# A helical minibinder against the methyltransferase RlmH

## The starting design and its site

The starting design was a 73-residue minibinder that laid two of its three helices against ribosomal RNA large subunit methyltransferase H (RlmH) from Pseudomonadota, an enzyme that methylates a pseudouridine in 23S ribosomal RNA.

Target sequence: MRLLVAAIGRLKQGPERDLATRYRERAVALGRSLGFTACEAVEMPESRARRAPDRCAEEAAALLAHLPANGVLIVYDERGRSDLASERIAERIGAWRDGGRPALVIVIGGADGLDEAVRARADLILSFGAATLPHGLVRVLALEQLYRSLTILAGHPYHRGGPDGV
Starting design: SPNEQFRRFFFIFKEMVKELDGKMSEKERQILLEKLQILEDGVKKGIFSEKTLKEMVEIVNEIIRMLDEIMER

Co-folded model of the target and the binder:
Amino acid sequence: MRLLVAAIGRLKQGPERDLATRYRERAVALGRSLGFTACEAVEMPESRARRAPDRCAEEAAALLAHLPANGVLIVYDERGRSDLASERIAERIGAWRDGGRPALVIVIGGADGLDEAVRARADLILSFGAATLPHGLVRVLALEQLYRSLTILAGHPYHRGGPDGV
Amino acid sequence: SPNEQFRRFFFIFKEMVKELDGKMSEKERQILLEKLQILEDGVKKGIFSEKTLKEMVEIVNEIIRMLDEIMER
Repeated sequence: MRLLVAAIGRLKQGPERDLATRYRERAVALGRSLGFTACEAVEMPESRARRAPDRCAEEAAALLAHLPANGVLIVYDERGRSDLASERIAERIGAWRDGGRPALVIVIGGADGLDEAVRARADLILSFGAATLPHGLVRVLALEQLYRSLTILAGHPYHRGGPDGV
Repeated sequence: SPNEQFRRFFFIFKEMVKELDGKMSEKERQILLEKLQILEDGVKKGIFSEKTLKEMVEIVNEIIRMLDEIMER
């Protein structure tokens, strides 16, 4: 199963970009032994349309263009689930892989949020609870969650590594 | 669970403080470490009333604001 993180906007050079890259590279390395063929990250520009609904629709079309037929879509959105434990997320990812789904695409929208078409297509919608996070931190946390899910599938101690590892 | 999300925030914030160590003053470092300790203590207690959840979110937002300011330098 191919892994892809697709985001609206660019992550500027700094600690957030470095951490996001580190988790992506760890996911690539660990994923090879688990039946995951890639872990790519793509950035698309924010829409320049004058109205927020038109920006959201243009961004949605760009994001969904990365989703193949029968692909799995995870969406990060404020209205998503914040109560789902990492073990449950990992179990879903494992079941989709074993079910022969061709790709898992994780989507992070722009400043205007996500068009309803993206939410309606999603197989799982996740959030960070009541915390409102800047875009760069959302990227880091999405990739860390992906890596954490792969470590659970592998039986790697990362998820259970004490206070620092949760 | 809210507890796991705050543990993940704590873990990531610790990594960011390490990445920014050369860019912050000793005073800023101590303030961030104190806020991180409050966050860790709340996670270890594992009891999240509505009031406690608001306090934890406030600490998270304060840490984010400080890290953003240091990153903008």

Helix 1 of the binder supplied most of the contacts. Near its start, E4 hydrogen-bonded to the target's S86, and R8 reached the target helix running from L137 to R148, forming a salt bridge with E144. F9 sat among the target's F128, A131, L133 and L141. Further along, E15 and E19 paired with the target's R22, beside P15 and L19. Helix 3 added V57 against A130 and I64 against P134 and L137. Helix 2 had no listed contact.

All structures and effects here were computed, not measured; each effect rests on how a structure prediction model judged the interface. Replacements were made on the current lead, which changed only when a design was predicted to be better.

## The first turns of helix 1

The first design carried R8A. It was classified as affinity-reducing by prediction, and the starting design remained the current lead. R8 had bonded to the backbone of L141 and to Q145, and had paired with E144, although it also lay near the similarly charged R148. A8 kept only slight contact with this helix. Losing the charged, polar reach of arginine probably cost more here than relief from R148 returned.

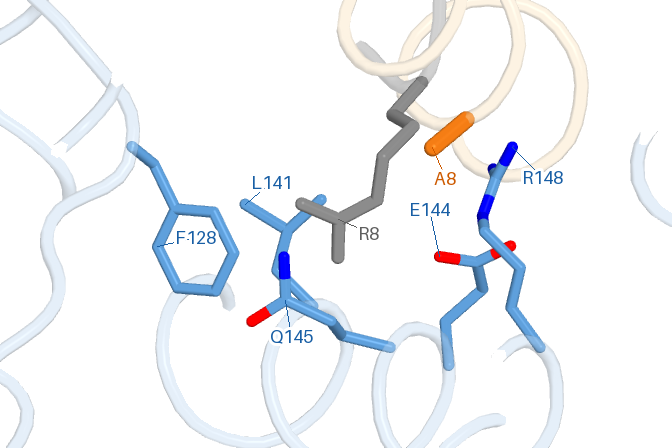
Close-up of R8A with the old side chain in gray, the new one in orange and target residues F128, L141, E144, Q145 and R148 in blue. Throughout, dashed lines are the polar contacts of just the one model drawn; only those that persist from model to model count as bonds in the text.

The next design combined E4D and N61A. Relative to the current lead, the pair made the predicted interaction much weaker, and it was not carried forward. D4 kept one hydrogen bond to S86 but lost the bond to that residue's backbone and the contact with A85. N61, on helix 3, had touched T132 only lightly, and A61 had no steady contact. Aspartate's shorter side chain may have limited its reach, though the two replacements were not separated.

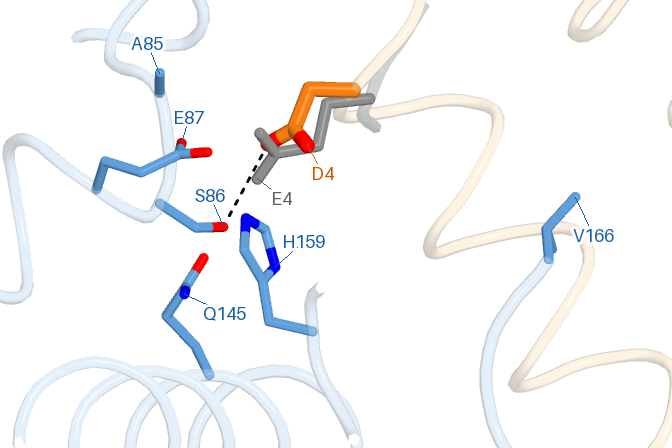
Close-up of E4D with target residues A85, S86, E87, Q145, H159 and V166.

## Helix 3 beside P134 and L137

I64V was tried alone. Probably, it left the binder binding the target more tightly, and it became the current lead. V64 lay against P134 and L137, just as I64 had, while the binder's M16 gained contact with L137. Valine is slightly smaller and equally nonpolar, so it may have suited the space better, but the contacts do not settle why.

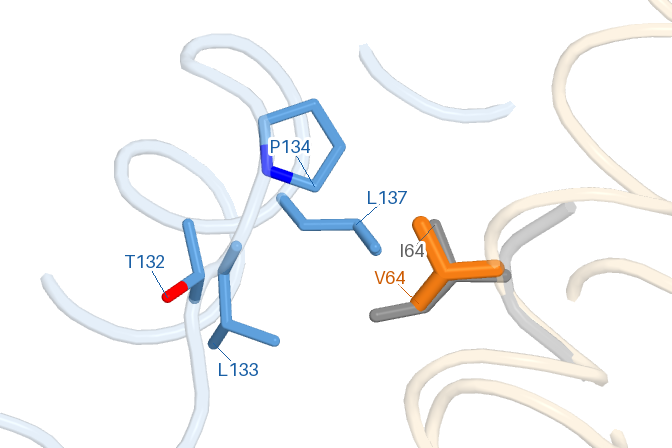
Close-up of I64V with target residues T132, L133, P134 and L137.

## R8 and the charged helix of the target

R8E and I12V came next, together. The pair was classified as strongly affinity-reducing by prediction, and the current lead stayed in place. E8 paired with R148 and bonded to S86 and Q145, but it now sat near the target's E144, which R8 had paired with. V12 exchanged Y23 and V140 for L141 and E144, and E4 lost its bonds to S86. Repulsion between E8 and E144 is a plausible contributor; the share due to I12V is unknown.

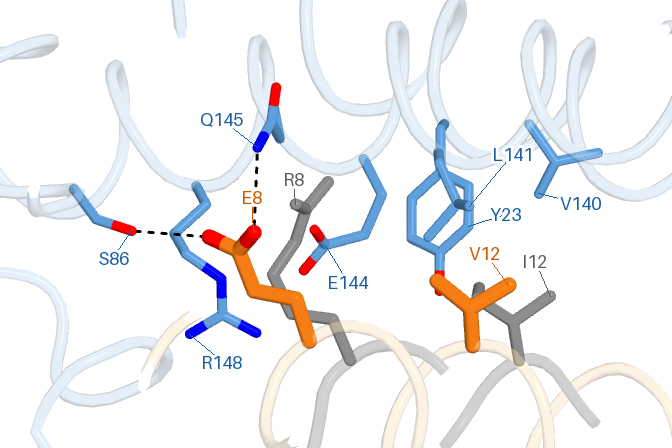
Close-up of R8E and I12V with target residues Y23, S86, V140, L141, E144, Q145 and R148.

The following design joined S1N to R8E. Relative to the current lead, the modelled interaction became much weaker, and the design was set aside. N1 kept the backbone-to-backbone hydrogen bond with D83 that S1 had made. E8 again paired with R148 while sitting near E144, and the bonds to L141 and Q145 were gone. The unchanged contact at position 1 makes the reversed charge at position 8 the likelier cause, without proving it.

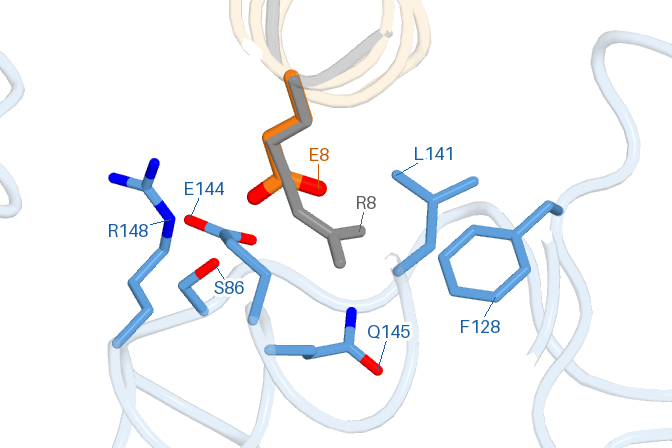
Close-up of R8E with target residues S86, F128, L141, E144, Q145 and R148.

## The aromatic stretch of helix 1

F11Y was paired with M16A. Probably, the two left the binder binding the target far less tightly, and the current lead was kept. The binder also settled in a different pose, which limits any residue-by-residue comparison. F11 had rested against V166, whereas Y11 lay against G162. M16 had touched E16 and L137; A16 had no steady contact. The small alanine offered less nonpolar surface, one possible factor.

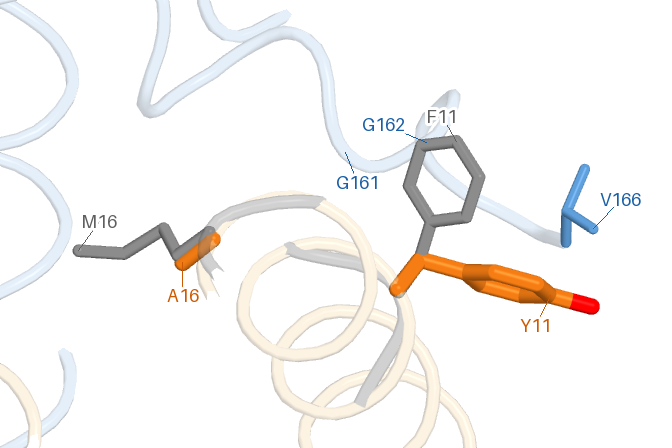
Close-up of F11Y and M16A, with the old binder laid onto the new pose and target residues G161, G162 and V166.

F9Y and N61L were then made together. The pair was classified as strongly affinity-reducing by prediction, leaving the current lead unchanged. F9 had been surrounded by F128, A131, L133 and L141, and N61 had lightly touched T132. The model gave no dependable placement for the new design, so its contacts cannot explain the loss. Tyrosine would bring a polar hydroxyl to a largely nonpolar pocket, but whether that mattered is open.

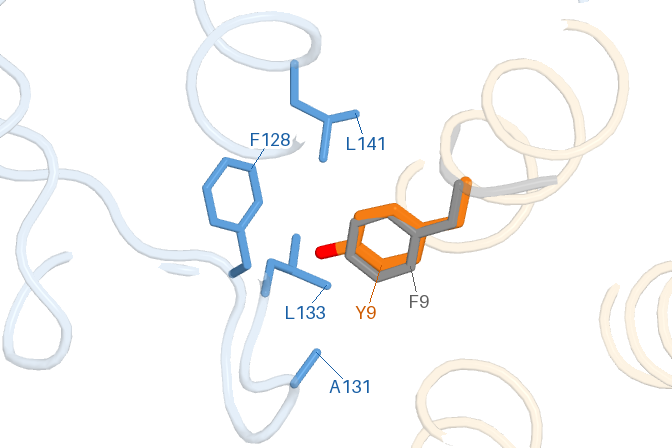
Close-up of F9Y laid onto the earlier design's pose, with target residues F128, A131, L133 and L141.

## Both helices along the site

R8H and V57L formed the next design. Relative to the current lead, they made the predicted interaction weaker, and they were not carried forward. H8 bonded to R148 but lost the salt bridge with E144 and the contacts with L141 and Q145. On helix 3, L57 touched A131 as well as A130, so that side gained surface. The missing partners of R8 may have outweighed this gain.

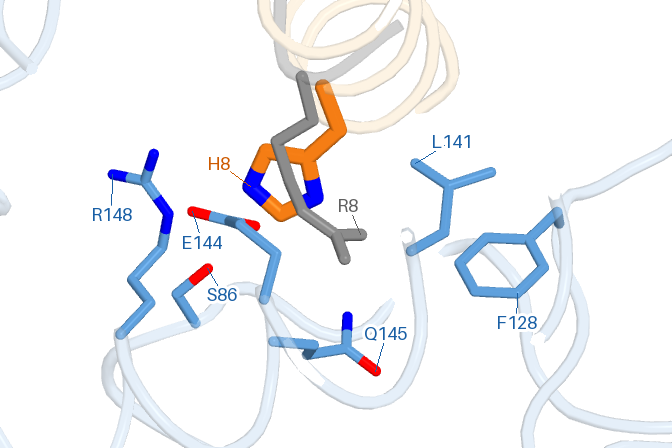
Close-up of R8H with target residues S86, F128, L141, E144, Q145 and R148.

Q5N and E19M followed as a pair. Probably, they left the binder binding the target more tightly, and both joined I64V in the current lead. N5 stayed against F128 but moved its hydrogen bond from the backbone of S127 to that of S82. E19 had paired with R22 while lying near the similarly charged D18; M19 gave up that salt bridge and lay against P15 and L19. V57 and V60 also gained contact with A131. Swapping a charge near D18 for nonpolar surface may have helped, but neither replacement was isolated.

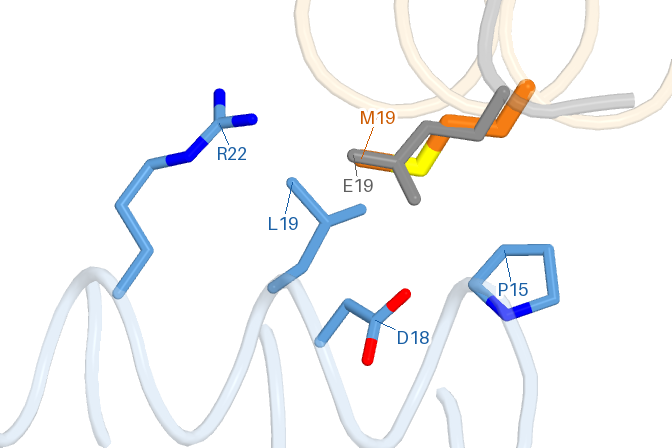
Close-up of E19M with target residues P15, D18, L19 and R22.

## The middle of helix 1 and N61

E15H and M16K were tested together. The pair was classified as strongly affinity-reducing by prediction, and the current lead held. H15 still touched L19 but lost the salt bridge that E15 had made with R22. K16 gained a salt bridge with the target's E16 while giving up M16's contact with P15. M19 also lost L19. Removing the negative charge opposite R22 may have contributed, since the new salt bridge did not compensate overall.

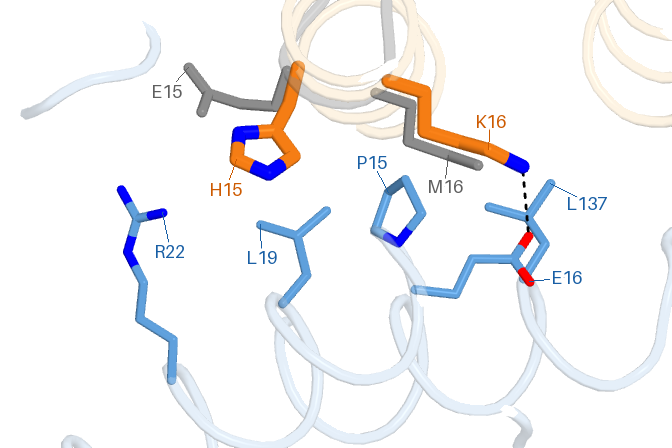
Close-up of M16K and E15H with target residues P15, E16, L19, R22 and L137.

N61L was next made alone. Relative to the current lead, it made the modelled interaction much weaker, and N61 was retained. In this lead, N61 hydrogen-bonded to the backbone of T132. L61 only grazed that residue, and V57 and V60 lost their contacts with A130 and A131. Leucine's nonpolar side chain cannot replace asparagine's hydrogen bond, which probably explains part of the large drop.

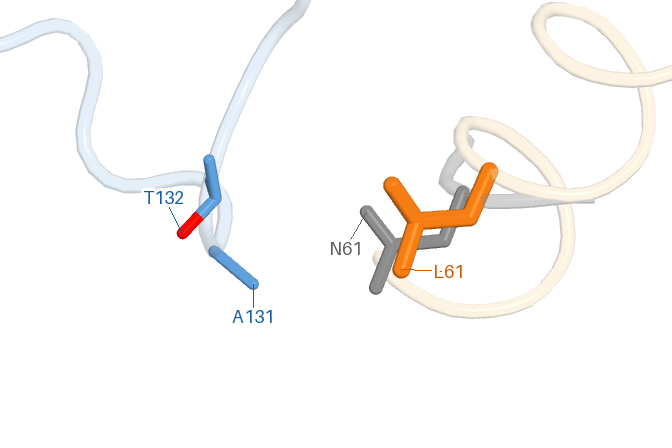
Close-up of N61L with target residues A131 and T132.

F11A and I12Y came as a pair. Probably, they left the binder binding the target less tightly, so the current lead did not change. F11 had lain against D164 and V166, and A11 had no steady contact. Y12 bonded to the target's E16 and reached L19, L137 and V140, but no longer met Y23. N61 also lost its bond to T132. The aromatic surface missing at position 11 is one possible cause.

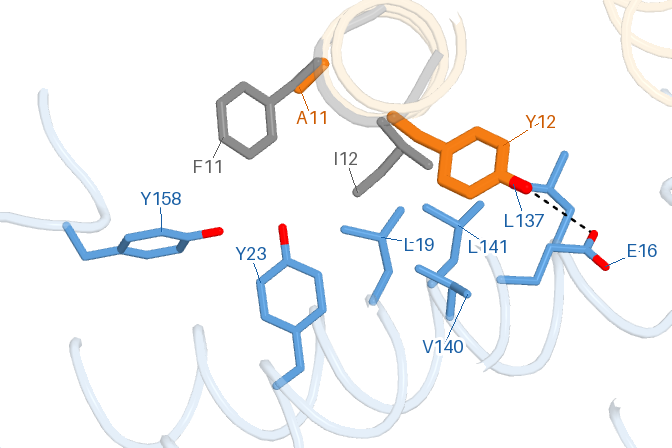
Close-up of I12Y and F11A with target residues E16, L19, Y23, L137, V140, L141 and Y158.

## The N-terminus and the S82–S86 segment

The next design combined P2I with R8A. The pair was classified as affinity-enhancing by prediction, and both replacements entered the current lead. P2 had made no steady contact, whereas I2 formed a backbone-to-backbone hydrogen bond with S82, and S1 gained one with L84. A8 again gave up R8's salt bridge with E144 and its polar contacts. The new backbone bonds may have offset that loss. R8A alone had been predicted to be worse in the starting design, but P2I was not tested alone, and the background had changed too.

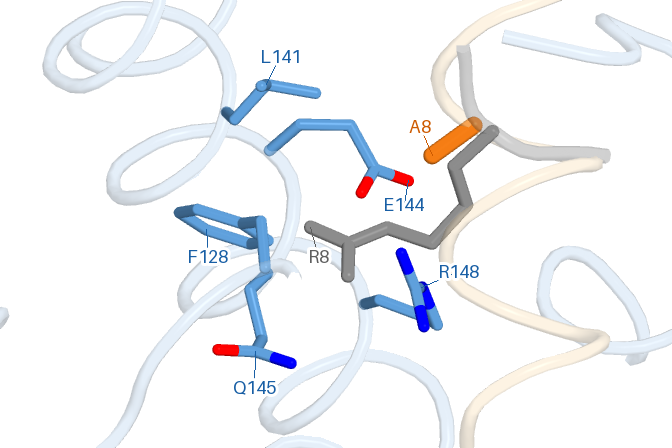
Close-up of R8A with target residues F128, L141, E144, Q145 and R148.

E4S and N61L were then introduced together. Relative to the current lead, they made the predicted interaction much weaker, and they were dropped. S4 kept a side-chain bond to S86 and its backbone bonded to R148, but the bond from E4 to the backbone of S86 was lost. L61 traded the bond to T132 for contact with A131. N61L had already been costly alone, so the effect of E4S cannot be read separately.

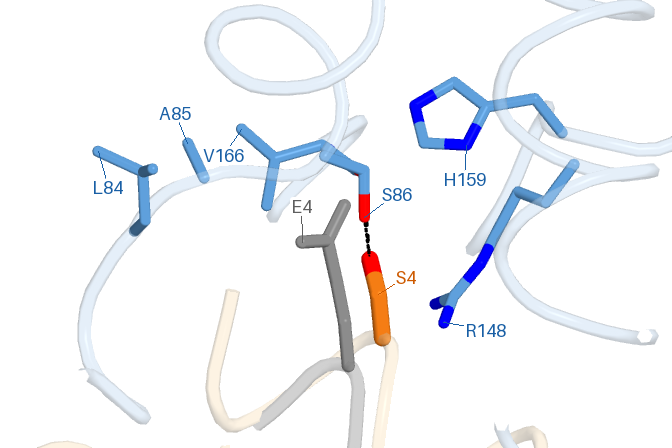
Close-up of E4S with target residues L84, A85, S86, R148, H159 and V166.

## E15 and M16 beside the P15–R22 helix

E15Y was a single replacement. Probably, it left the binder binding the target less tightly, and E15 stayed in the current lead. Y15 spread over P15, L19 and V166, a broader contact than E15 had made, but it could not form the salt bridge with R22. M19 also lost L19. The missing negative charge is the likeliest reason that the extra contact did not pay.

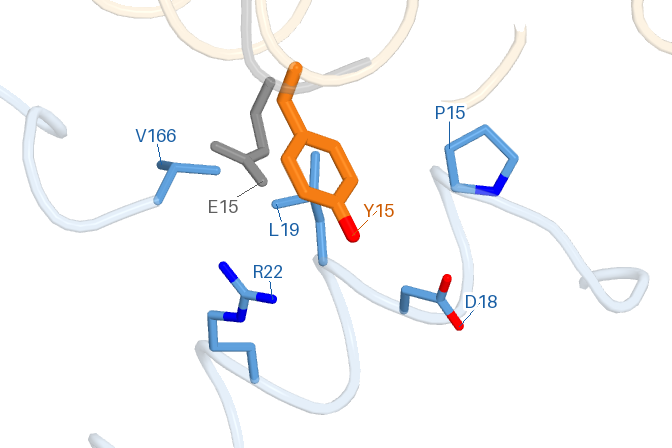
Close-up of E15Y with target residues P15, D18, L19, R22 and V166.

M16I was joined to E72A. The pair was classified as affinity-neutral by prediction, and the current lead was left as it was. I16 lay against P15 and L19 exactly as M16 had, which fits one nonpolar side chain standing in for another. E72, near the end of helix 3, had only grazed K12, and A72 lost even that.

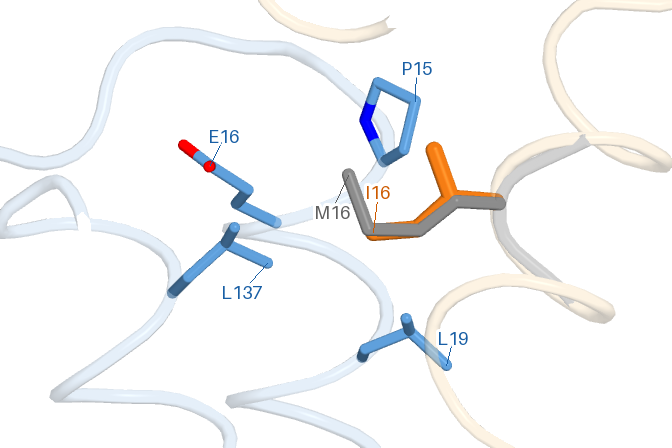
Close-up of M16I with target residues P15, E16, L19 and L137.

## Both ends of the contact surface

S1Y and F13I were made together. Relative to the current lead, they made the modelled interaction much weaker, and neither was kept. Y1 lay across D83, L84 and A85 but lost the backbone bond with L84, and I2 lost its bond with S82. I13 still touched L137, while F9 lost F128 and L133. The bulky tyrosine may have disturbed the N-terminal backbone pairing, though F13I could also have contributed.

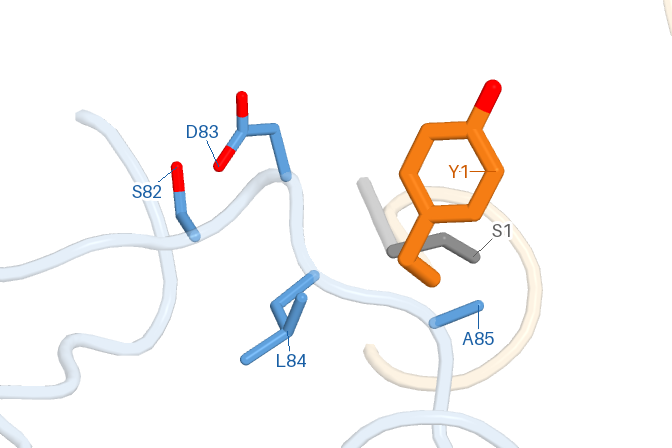
Close-up of S1Y with target residues S82, D83, L84 and A85.

E4M and E72D were the next pair. Probably, they left the binder binding the target far less tightly, and the current lead stood. M4 lost every bond to S86 and lay against H159 instead. D72 formed a salt bridge with K12, yet the bonds of S1, I2 and N5 to the S82–L84 stretch disappeared. Methionine cannot supply the charged, polar contact that E4 gave, a likely part of the loss.

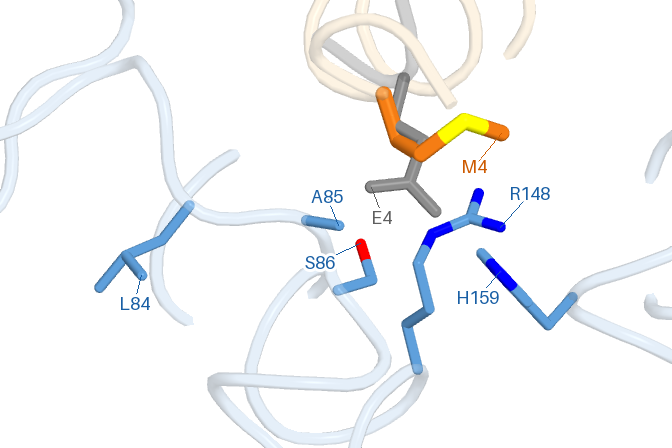
Close-up of E4M with target residues L84, A85, S86, R148 and H159.

## What this target wants from a binder

The best design was therefore the lead carrying P2I, Q5N, R8A, E19M and I64V, predicted to be far better than the starting design.

Best design: SINENFRAFFFIFKEMVKMLDGKMSEKERQILLEKLQILEDGVKKGIFSEKTLKEMVEIVNEIVRMLDEIMER

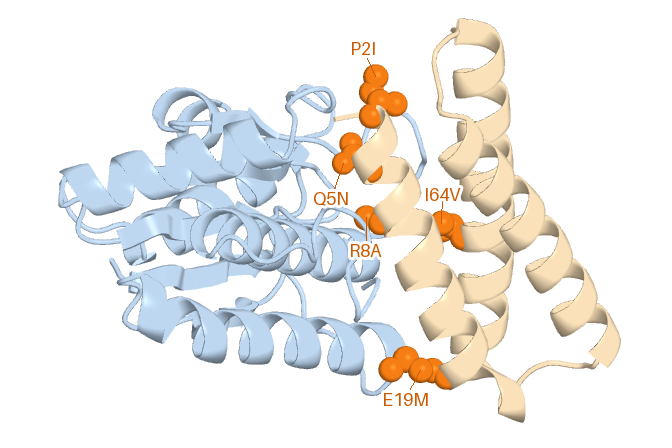
The whole complex, with the target in pale blue, the binder in pale orange and the side chains that differ from the start as orange spheres.

At the S82–S86 segment, the predictions favor backbone pairing from positions 1 and 2, a polar asparagine at 5 and glutamate at 4. Every replacement of E4 came with a large predicted loss, but always beside a second change. Bulk at position 1 is best treated with caution for the same reason.

Along the P15–R22 helix, they favor an acid at 15 to pair with R22; tyrosine there was worse even alone. Position 16 appears to want a nonpolar side chain of some size, since isoleucine held level while alanine and lysine appeared in much weaker pairs. Methionine at 19 suits P15 and L19, with the caveat that it arrived with Q5N.

On helix 3, the clearest lessons are asparagine at 61, which bonds to the backbone of T132, and valine at 64, beside P134. Leucine at 61 is worth avoiding. The nonpolar surface of F9, F11 and F13 looks worth keeping, though none of their replacements was isolated.

Position 8 depends on context. Alanine was worse in the starting design but acceptable alongside P2I in a later lead, while glutamate, close to the target's E144, appeared only in much weaker designs. The predictions thus favor avoiding an acid there.